# Refining a nanobody against an Hpt domain

Target, an Hpt domain-containing protein from Mesorhizobium: MVQNSIFQPVFAPSGEASGGKNMASAPIDITHLAQQTMNDAELQREVLLIFIDQLAAARREIPAAEGEDRTRLAHKLKGAARAVGAFALSDCAERLMLQPDDAQALKQLDGLADEASRFAQLLAG

Starting nanobody (VHH): DVQLVESGGGLVQPGGSLRLSCAASESLSSNEFMAWYRQGPGEQRELVAVIISADKKKYADSVKGRFTISRDNAKNMVYLLMSNLRPEDTAVYYCNRIFWDPWGQGTQVTVSS

The two are predicted to dock like this:
């Protein structure tokens, strides 16, 4: 029994209009993360610690960069986010990779990176 | 920037051995986790081995005891020694850094019964 039995809420209607903030949403797909780390708790922790560092760097560097430099940084963040299962963050990074001057995506990225970082810190424990 | 080129694949019979090589175009940081992945026909790419340090290596359950990852920083090389190969090990094998999005072409391993 090596399956990481972390439930993902799949009740889509309640997440849309439940009358309050949905703090139960998972910024990182834990099933994906477990698969990507071979269901190895030590490897998962090491990967999450690296990811947390990369998020901190991205939150500083991406807003300070522009043009091709921002595209390159966004591409790096997209890959890291996808690898750990932070898919909303990965999608946002992809928008910036394709349109580096998208101010809405830049603002959204900071919020998504903050949420992913907080969640990753809880998982790394 | 850093390019990773996989080689050493081929056709092998069950029970056989292969050593895959991964050549980096420039020095790899000792802090970077290097890994081997594989993707079988119609399957998602999966992690099979990761080297965190010389003394800290992790393997998928399906390959434990049969595969060994190693790295030679002086030669900018990462290796995967595969032994006691099985038909289900048939896949394209990729070397990469953890969290790296661009992928090389990989090297095909075919274990034919």
């Amino acid at each position: 029994m090596v399956q990481n039995s972390i439930f993902q809420p799949v009740f889509a209607p309640s997440g849309e209009a439940s009358g309050g903030k949905n703090m139960a949403s998972a910024p990182i797909d834990i099933t994906h993360l477990a698969q990507q780390t071979m269901n190895d708790a030590e490897l998962q922790r090491e990967v999450l610690l690296i990811f947390i560092d990369q998020l901190a760097a991205a939150r500083r560097e991406i807003p300070a960069a522009e043009g091709e430099d921002r595209t390159r940084l966004a591409h790096k963040l997209k890959g890291a986010a996808r690898a750990v299962g932070a898919f909303a963050l990965s999608d946002c990074a992809e928008r910036l990779m394709l349109q580096p001057d998208d101010a809405q995506a830049l603002k959204q990225l900071d919020g998504l990176a903050d949420e992913a970082s907080r969640f990753a810190q809880l998982l790394a424990g | 920037d850093v390019q990773l080129v996989e080689s050493g694949g081929g056709l092998v019979q069950p029970g056989g051995s292969l050593r895959l090589s991964c050549a980096a175009s420039e020095s790899l940081s000792s802090n970077e986790f290097m890994a081997w992945y594989r993707q079988g026909p119609g399957e998602q790419r999966e992690l099979v081995a990761v080297i965190i340090s010389a003394d800290k290596k992790k393997y998928a359950d399906s390959v434990k005891g049969r595969f060994t990852i190693s790295r030679d920083n002086a030669k900018n090389m990462v290796y995967l020694l595969m032994s006691n190969l099985r038909p289900e090990d048939t896949a394209v094998y990729y070397c990469n850094r953890i969290f790296w999005d661009p992928w090389g072409q990989g090297t095909q391993v075919t274990v034919s019964s």

The target site is mostly helical. It includes a hydrophobic stretch (Leu43, Val47, Ile50, Ala80, Ala83, Val84) and an acidic group (Asp40, Glu42, Glu46), with Met38 and Asp40 lying in a loop. Residues are numbered sequentially along each chain, without an antibody numbering scheme.

All structures and binding outcomes here are computed, and none has been measured. Each variant alters the nanobody and is compared with the incumbent, the best design so far.

## 1. Phe99Trp/Asp101His

What do Phe99Trp/Asp101His do in CDR3?

Result: Binding is predicted to be about the same. Trp99 keeps phenylalanine's contacts with target Val47, Ile50, Ala80 and Val84 but loses Ala83. His101 gives up aspartate's hydrogen bond to target His75. The starting design remains the incumbent.

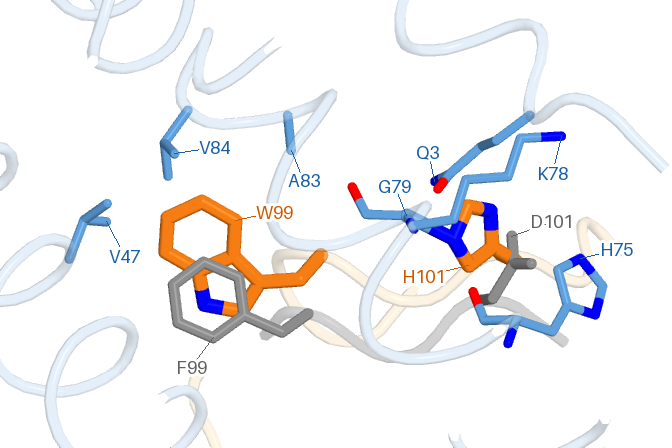
Phe99Trp/Asp101His near target Val47, His75 and Val84, with old side chains gray, new ones orange and target residues blue. Throughout, dashed lines are the polar contacts of just the one model drawn; only those that persist from model to model count as bonds in the text.

## 2. Phe33His/Val50Ile/Lys56His

How does Phe33His/Val50Ile/Lys56His, spanning CDR1 and CDR2, fare?

Result: Predicted affinity hardly moves. His33 retains target Ile50 but not Glu46, and the binder's Ile50 meets target Leu43 as valine did. His56 loses lysine's salt bridges to target Glu42 and Glu46. The pose shifts, costing Lys58 its bridge to target Asp40, but new framework contacts with target Gln36 and Met38 may compensate. The incumbent stays.

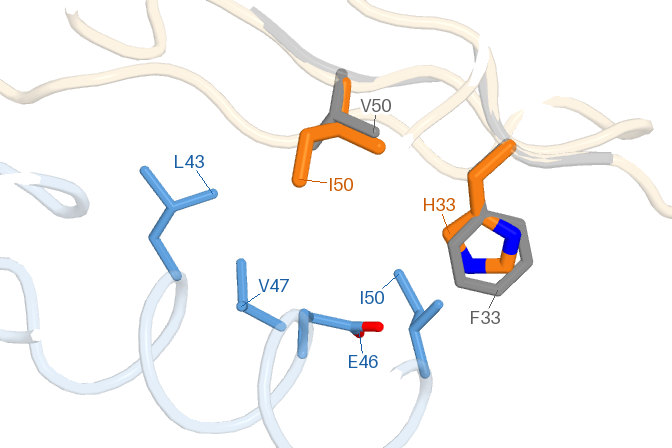
Phe33His/Val50Ile near target Leu43, Glu46 and Ile50, with the old binder overlaid on the new pose.

## 3. Ile98Tyr

What follows from Ile98Tyr in CDR3?

Result: It is predicted to be tolerated, without displacing the incumbent. Isoleucine had no stable contact, whereas tyrosine rests against target Val47 and hydrogen-bonds to the Gln36 backbone. Binder Lys56 loses its bridge to target Glu42, perhaps offsetting the gain.

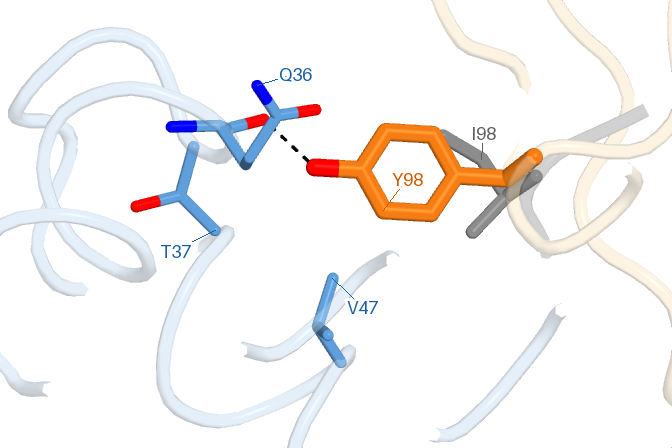
Ile98Tyr beside target Gln36, Thr37 and Val47.

## 4. Lys58Arg/Ile98Val

How does Lys58Arg/Ile98Val, in CDR2 and CDR3, compare?

Result: It is predicted to weaken binding and is dropped. Lysine bridged both target Asp40 and Glu42. Arginine bridges only Glu42 and leans on Leu43, while Val98 grazes target Ala83. Binder Lys56 also loses Glu42. Positive charge alone may not suffice at 58, though neither substitution is isolated.

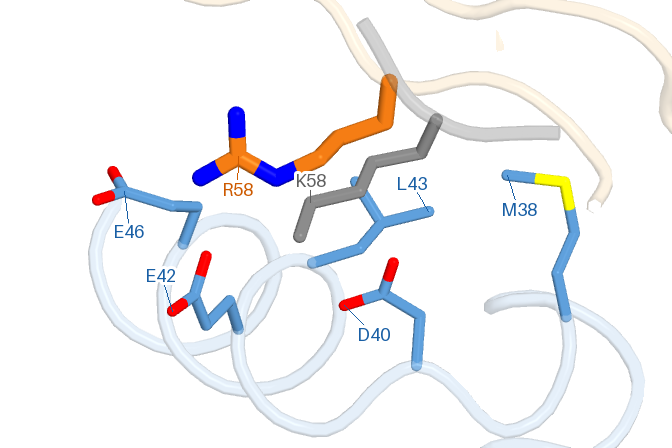
Lys58Arg near target Asp40, Glu42 and Leu43.

## 5. Phe99Leu

What does Phe99Leu do in CDR3?

Result: It is predicted to bind more tightly and becomes the incumbent. Leucine keeps target Val47, Ile50 and Val84, and exchanges Ala80 and Ala83 for Phe51 and Gln54. Binder Ile98 now reaches target Val47 too. A compact, branched side chain probably fits this hydrophobic surface better than a flat ring.

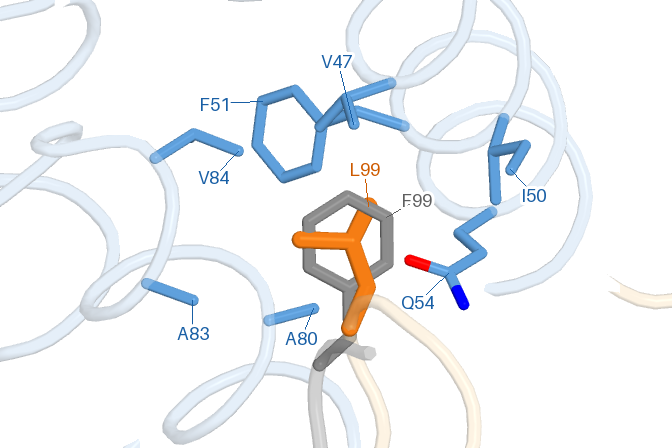
Phe99Leu among target Val47, Ile50, Phe51, Gln54 and Val84.

## 6. Leu99Gly

What happens at the same position with Leu99Gly?

Result: It is predicted to bind far worse and is discarded. The complex can no longer be modelled reliably. Glycine has no side chain to cover target Val47, Ile50, Phe51 and Val84, which suggests that Leu99 anchors the interface.

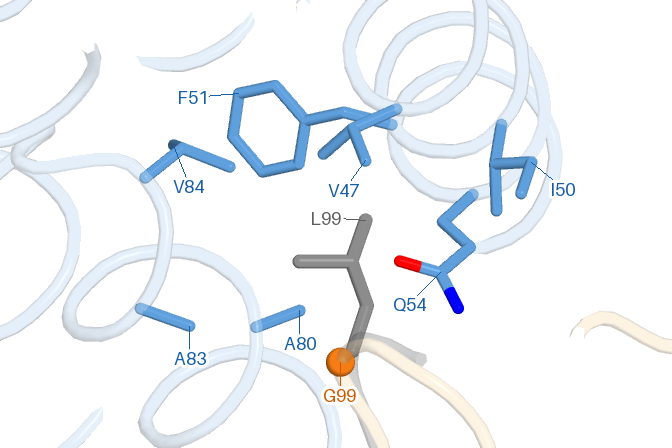
Leu99Gly overlaid on the earlier pose, near target Val47, Ile50, Phe51 and Val84.

## 7. Phe33Tyr/Lys58Asp/Tyr59Lys

What is the effect of Phe33Tyr/Lys58Asp/Tyr59Lys in CDR1 and CDR2?

Result: It is expected to reduce affinity sharply, so the incumbent stays. No dependable pose emerges. Phe33 had met target Glu46 and Ile50, and Tyr59 had brushed Met38. Aspartate at 58 would face target Asp40 and Glu42 with like charge, a plausible but unisolated cause.

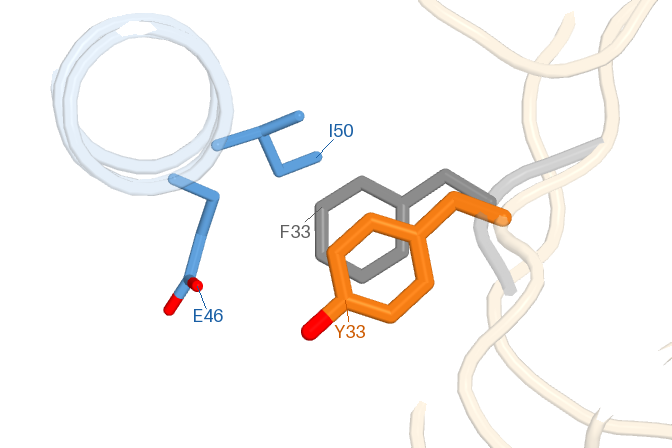
Phe33Tyr overlaid on the earlier pose, near target Glu46 and Ile50.

## 8. Ile98Met

How does Ile98Met fare in CDR3?

Result: Predicted binding is essentially unchanged, as is the incumbent. Isoleucine lay against target Val47, while methionine only skims it and Gln36. This position appears fairly permissive.

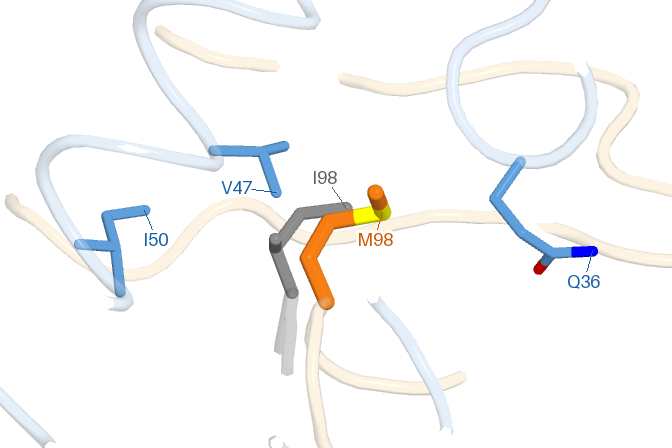
Ile98Met near target Gln36 and Val47.

## 9. Lys58Ile/Tyr59Lys

What does Lys58Ile/Tyr59Lys do in CDR2?

Result: It is predicted to be severely damaging and is dropped. The binder's placement becomes uncertain. Isoleucine cannot replace lysine's salt bridges to target Asp40 and Glu42. However, Tyr59Lys recurs from variant 7, so it could contribute despite tyrosine's slight contact with target Met38.

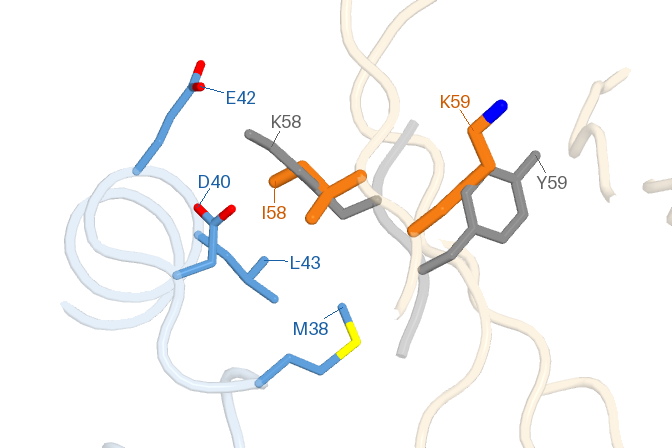
Lys58Ile/Tyr59Lys near target Met38, Asp40 and Glu42.

## 10. Phe33Ile/Lys58Gln/Asp101Ser

How does Phe33Ile/Lys58Gln/Asp101Ser, with one substitution in each CDR, compare?

Result: It is predicted to bind more weakly and is set aside. Neutral Gln58 only grazes the target acids that lysine bridged. Ile33 keeps target Ile50 but loses Glu46, and Ser101 hydrogen-bonds to the target's Gly79 backbone instead of His75. The lost charge pairing is a likely contributor, this time with Tyr59 intact.

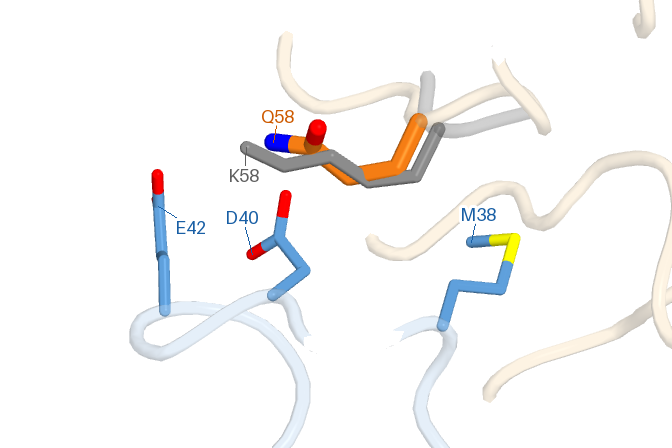
Lys58Gln near target Met38, Asp40 and Glu42.

## 11. Tyr59Gln/Leu99Pro/Asp101Glu

What follows from Tyr59Gln/Leu99Pro/Asp101Glu in CDR2 and CDR3?

Result: It is predicted to weaken binding greatly and is discarded. No trustworthy pose is found. Proline restricts the backbone and lacks leucine's reach toward target Phe51 and Val84, making it a suspect. Changing Tyr59, beside target Met38, or Asp101, bonded to target His75, may also matter.

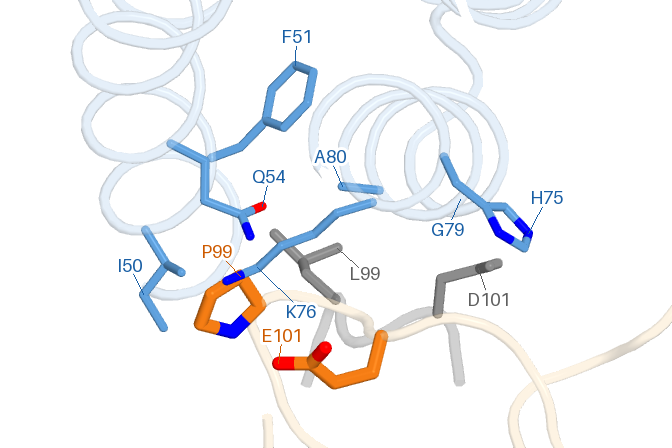
Leu99Pro/Asp101Glu near target Ile50, Phe51, His75 and Gly79.

## 12. Asn31Ser/Trp100Glu/Asp101Glu

What does Asn31Ser/Trp100Glu/Asp101Glu do in CDR1 and CDR3?

Result: The set is predicted to be tolerated, and the incumbent stays. Position 31 makes no lasting contact either way. Glu100 trades tryptophan's contact with target Lys76 for a hydrogen bond to Gln54. Glu101 trades the bond to target His75 for a salt bridge to Arg82. These exchanges seem to balance.

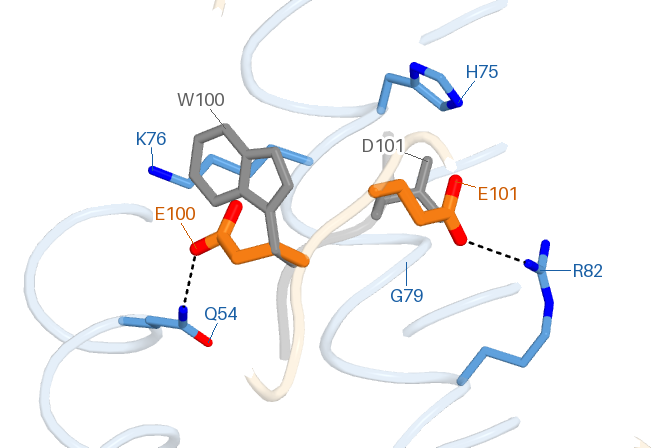
Trp100Glu/Asp101Glu near target Gln54, His75, Lys76 and Arg82.

## 13. Asn31Ser/Ile52Met/Trp100Tyr

How does Asn31Ser/Ile52Met/Trp100Tyr, across all three CDRs, fare?

Result: It is expected to enhance affinity and becomes the incumbent. Ile52 only brushed target Leu43, whereas the longer methionine lies against Leu43 and Glu46. Ser31 makes no stable contact, and Tyr100 loses target Lys76. Fuller packing at 52 may help, but the credit belongs to the set.

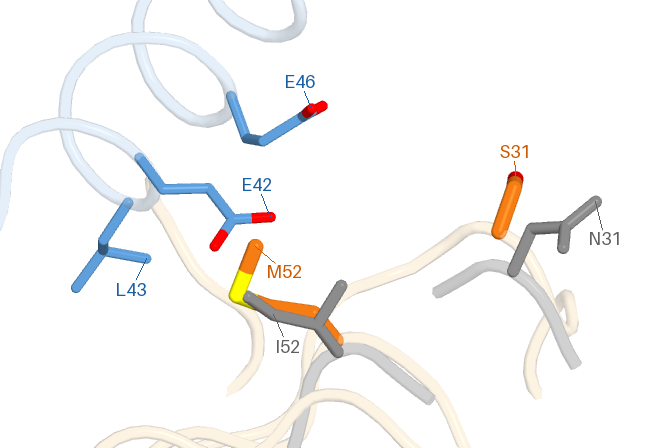
Ile52Met and Asn31Ser, with target Glu42, Leu43 and Glu46.

## 14. Phe33Leu/Asp55Gly

What is the effect of Phe33Leu/Asp55Gly in CDR1 and CDR2?

Result: It is predicted to strengthen binding and takes over as incumbent. Leu33 keeps target Ile50 but releases Glu46, which now hydrogen-bonds to the side chain and backbone of binder Ser53. Position 55 has no stable contact before or after. The smaller Leu33 may make room, or glycine may let CDR2 adjust, but the two cannot be separated.

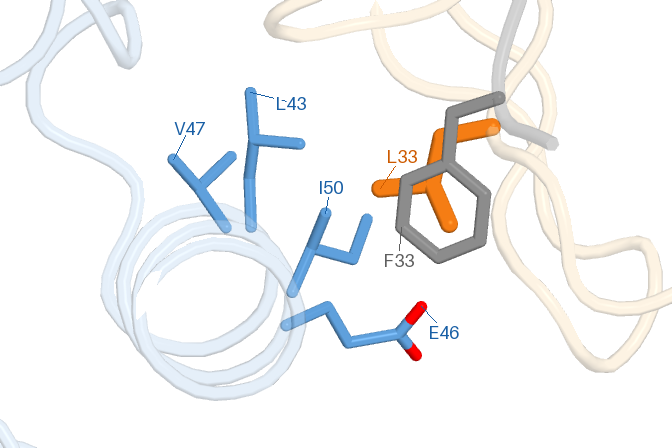
Phe33Leu near target Glu46 and Ile50.

## 15. Ile98Trp/Tyr100Arg/Asp101Ser

How does Ile98Trp/Tyr100Arg/Asp101Ser in CDR3 compare?

Result: It is predicted to bind much more weakly and is dropped. Trp98 adds target Gln36 and Thr37 to isoleucine's Val47 contact. Arg100 skims target Gln54 as tyrosine did, and Ser101 loses faint contacts with His75 and Gly79. Meanwhile, binder Leu99 leaves target Val47, Ile50 and Phe51, so the substitutions probably unseat the anchor.

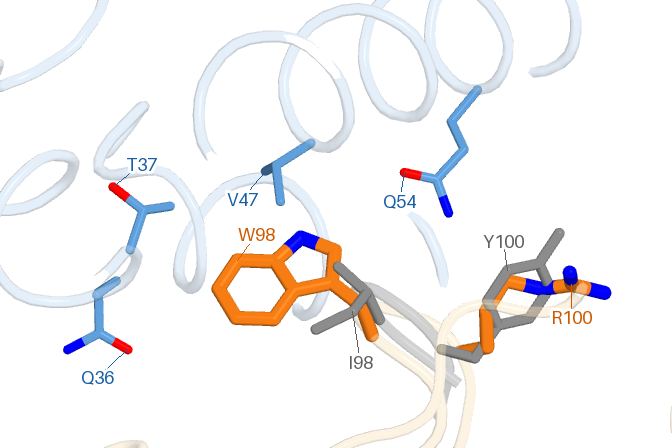
Ile98Trp/Tyr100Arg near target Gln36, Thr37, Val47 and Gln54.

## 16. Glu32Ala/Met52Ile/Ile98Val

What does Glu32Ala/Met52Ile/Ile98Val, involving each CDR, do?

Result: Little change in affinity is expected, and the incumbent stays. Position 32 remains without stable contact, and Val98 still meets target Val47. Ile52 keeps methionine's contacts with target Glu42 and Glu46 but loses Leu43. Methionine therefore seems dispensable in this setting, which cautions against crediting it alone for variant 13.

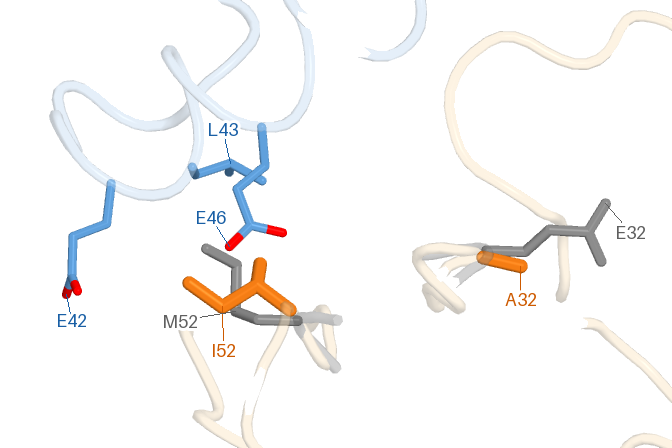
Met52Ile and Glu32Ala, with target Glu42, Leu43 and Glu46.

## 17. Leu99Met

What happens with Leu99Met in CDR3?

Result: It is predicted to bind worse and is not kept. Methionine retains target Val47, Ile50 and Val84 but turns to Ala80 and Ala83, as phenylalanine did. It loses target Phe51 and leucine's backbone hydrogen bond to Gln54. Shape appears to matter as well as hydrophobicity.

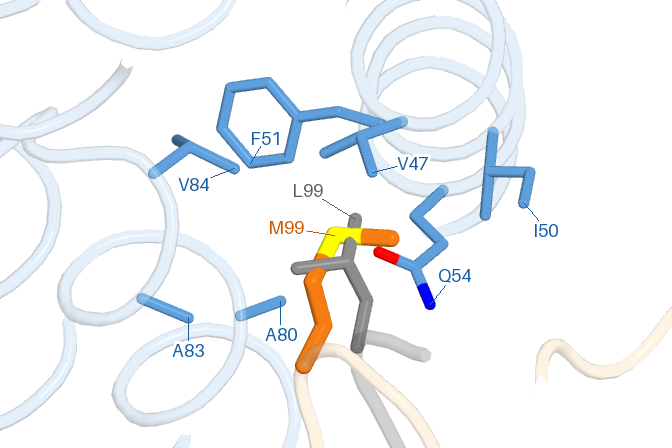
Leu99Met among target Phe51, Gln54, Ala80, Ala83 and Val84.

## The best design

Variant 14 is best overall and is predicted to bind far better than the start, with a confidently modelled interface. It carries Asn31Ser/Phe33Leu/Ile52Met/Asp55Gly/Phe99Leu/Trp100Tyr.

Final sequence: DVQLVESGGGLVQPGGSLRLSCAASESLSSSELMAWYRQGPGEQRELVAVIMSAGKKKYADSVKGRFTISRDNAKNMVYLLMSNLRPEDTAVYYCNRILYDPWGQGTQVTVSS

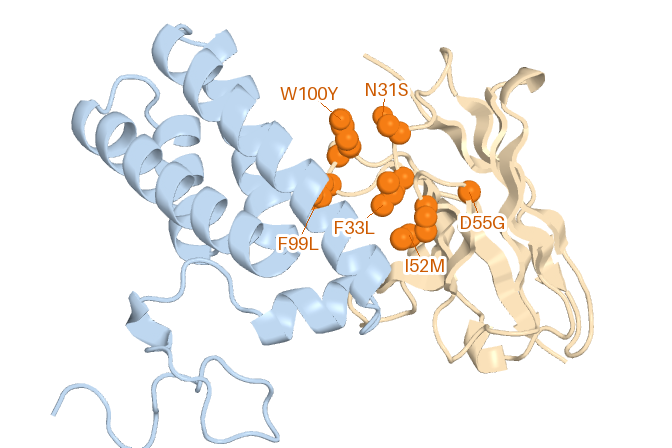
The final complex, with the target pale blue, the binder pale orange and side chains that differ from the start as orange spheres.

## What this target wants

The predictions favor leucine at binder position 99, covering target Val47, Ile50, Phe51 and Val84. They also favor Lys58, paired with target Asp40 and Glu42: every variant replacing it is predicted to bind worse, although each carries other substitutions.

Hydrophobic side chains surround these anchors. Binder Leu33 meets target Ile50, Val50 and Met52 meet Leu43, Ile98 meets Val47, and framework Leu47 meets Met38. Binder Ser53 offers hydrogen bonds to target Glu46, and Lys56 bridges to Glu42.

The predictions argue against glycine or methionine at 99 and, less directly, against proline there or replacing Tyr59. Positions 98, 100 and 101 accept several side chains, but extra contacts there are not expected to pay if they displace Leu99.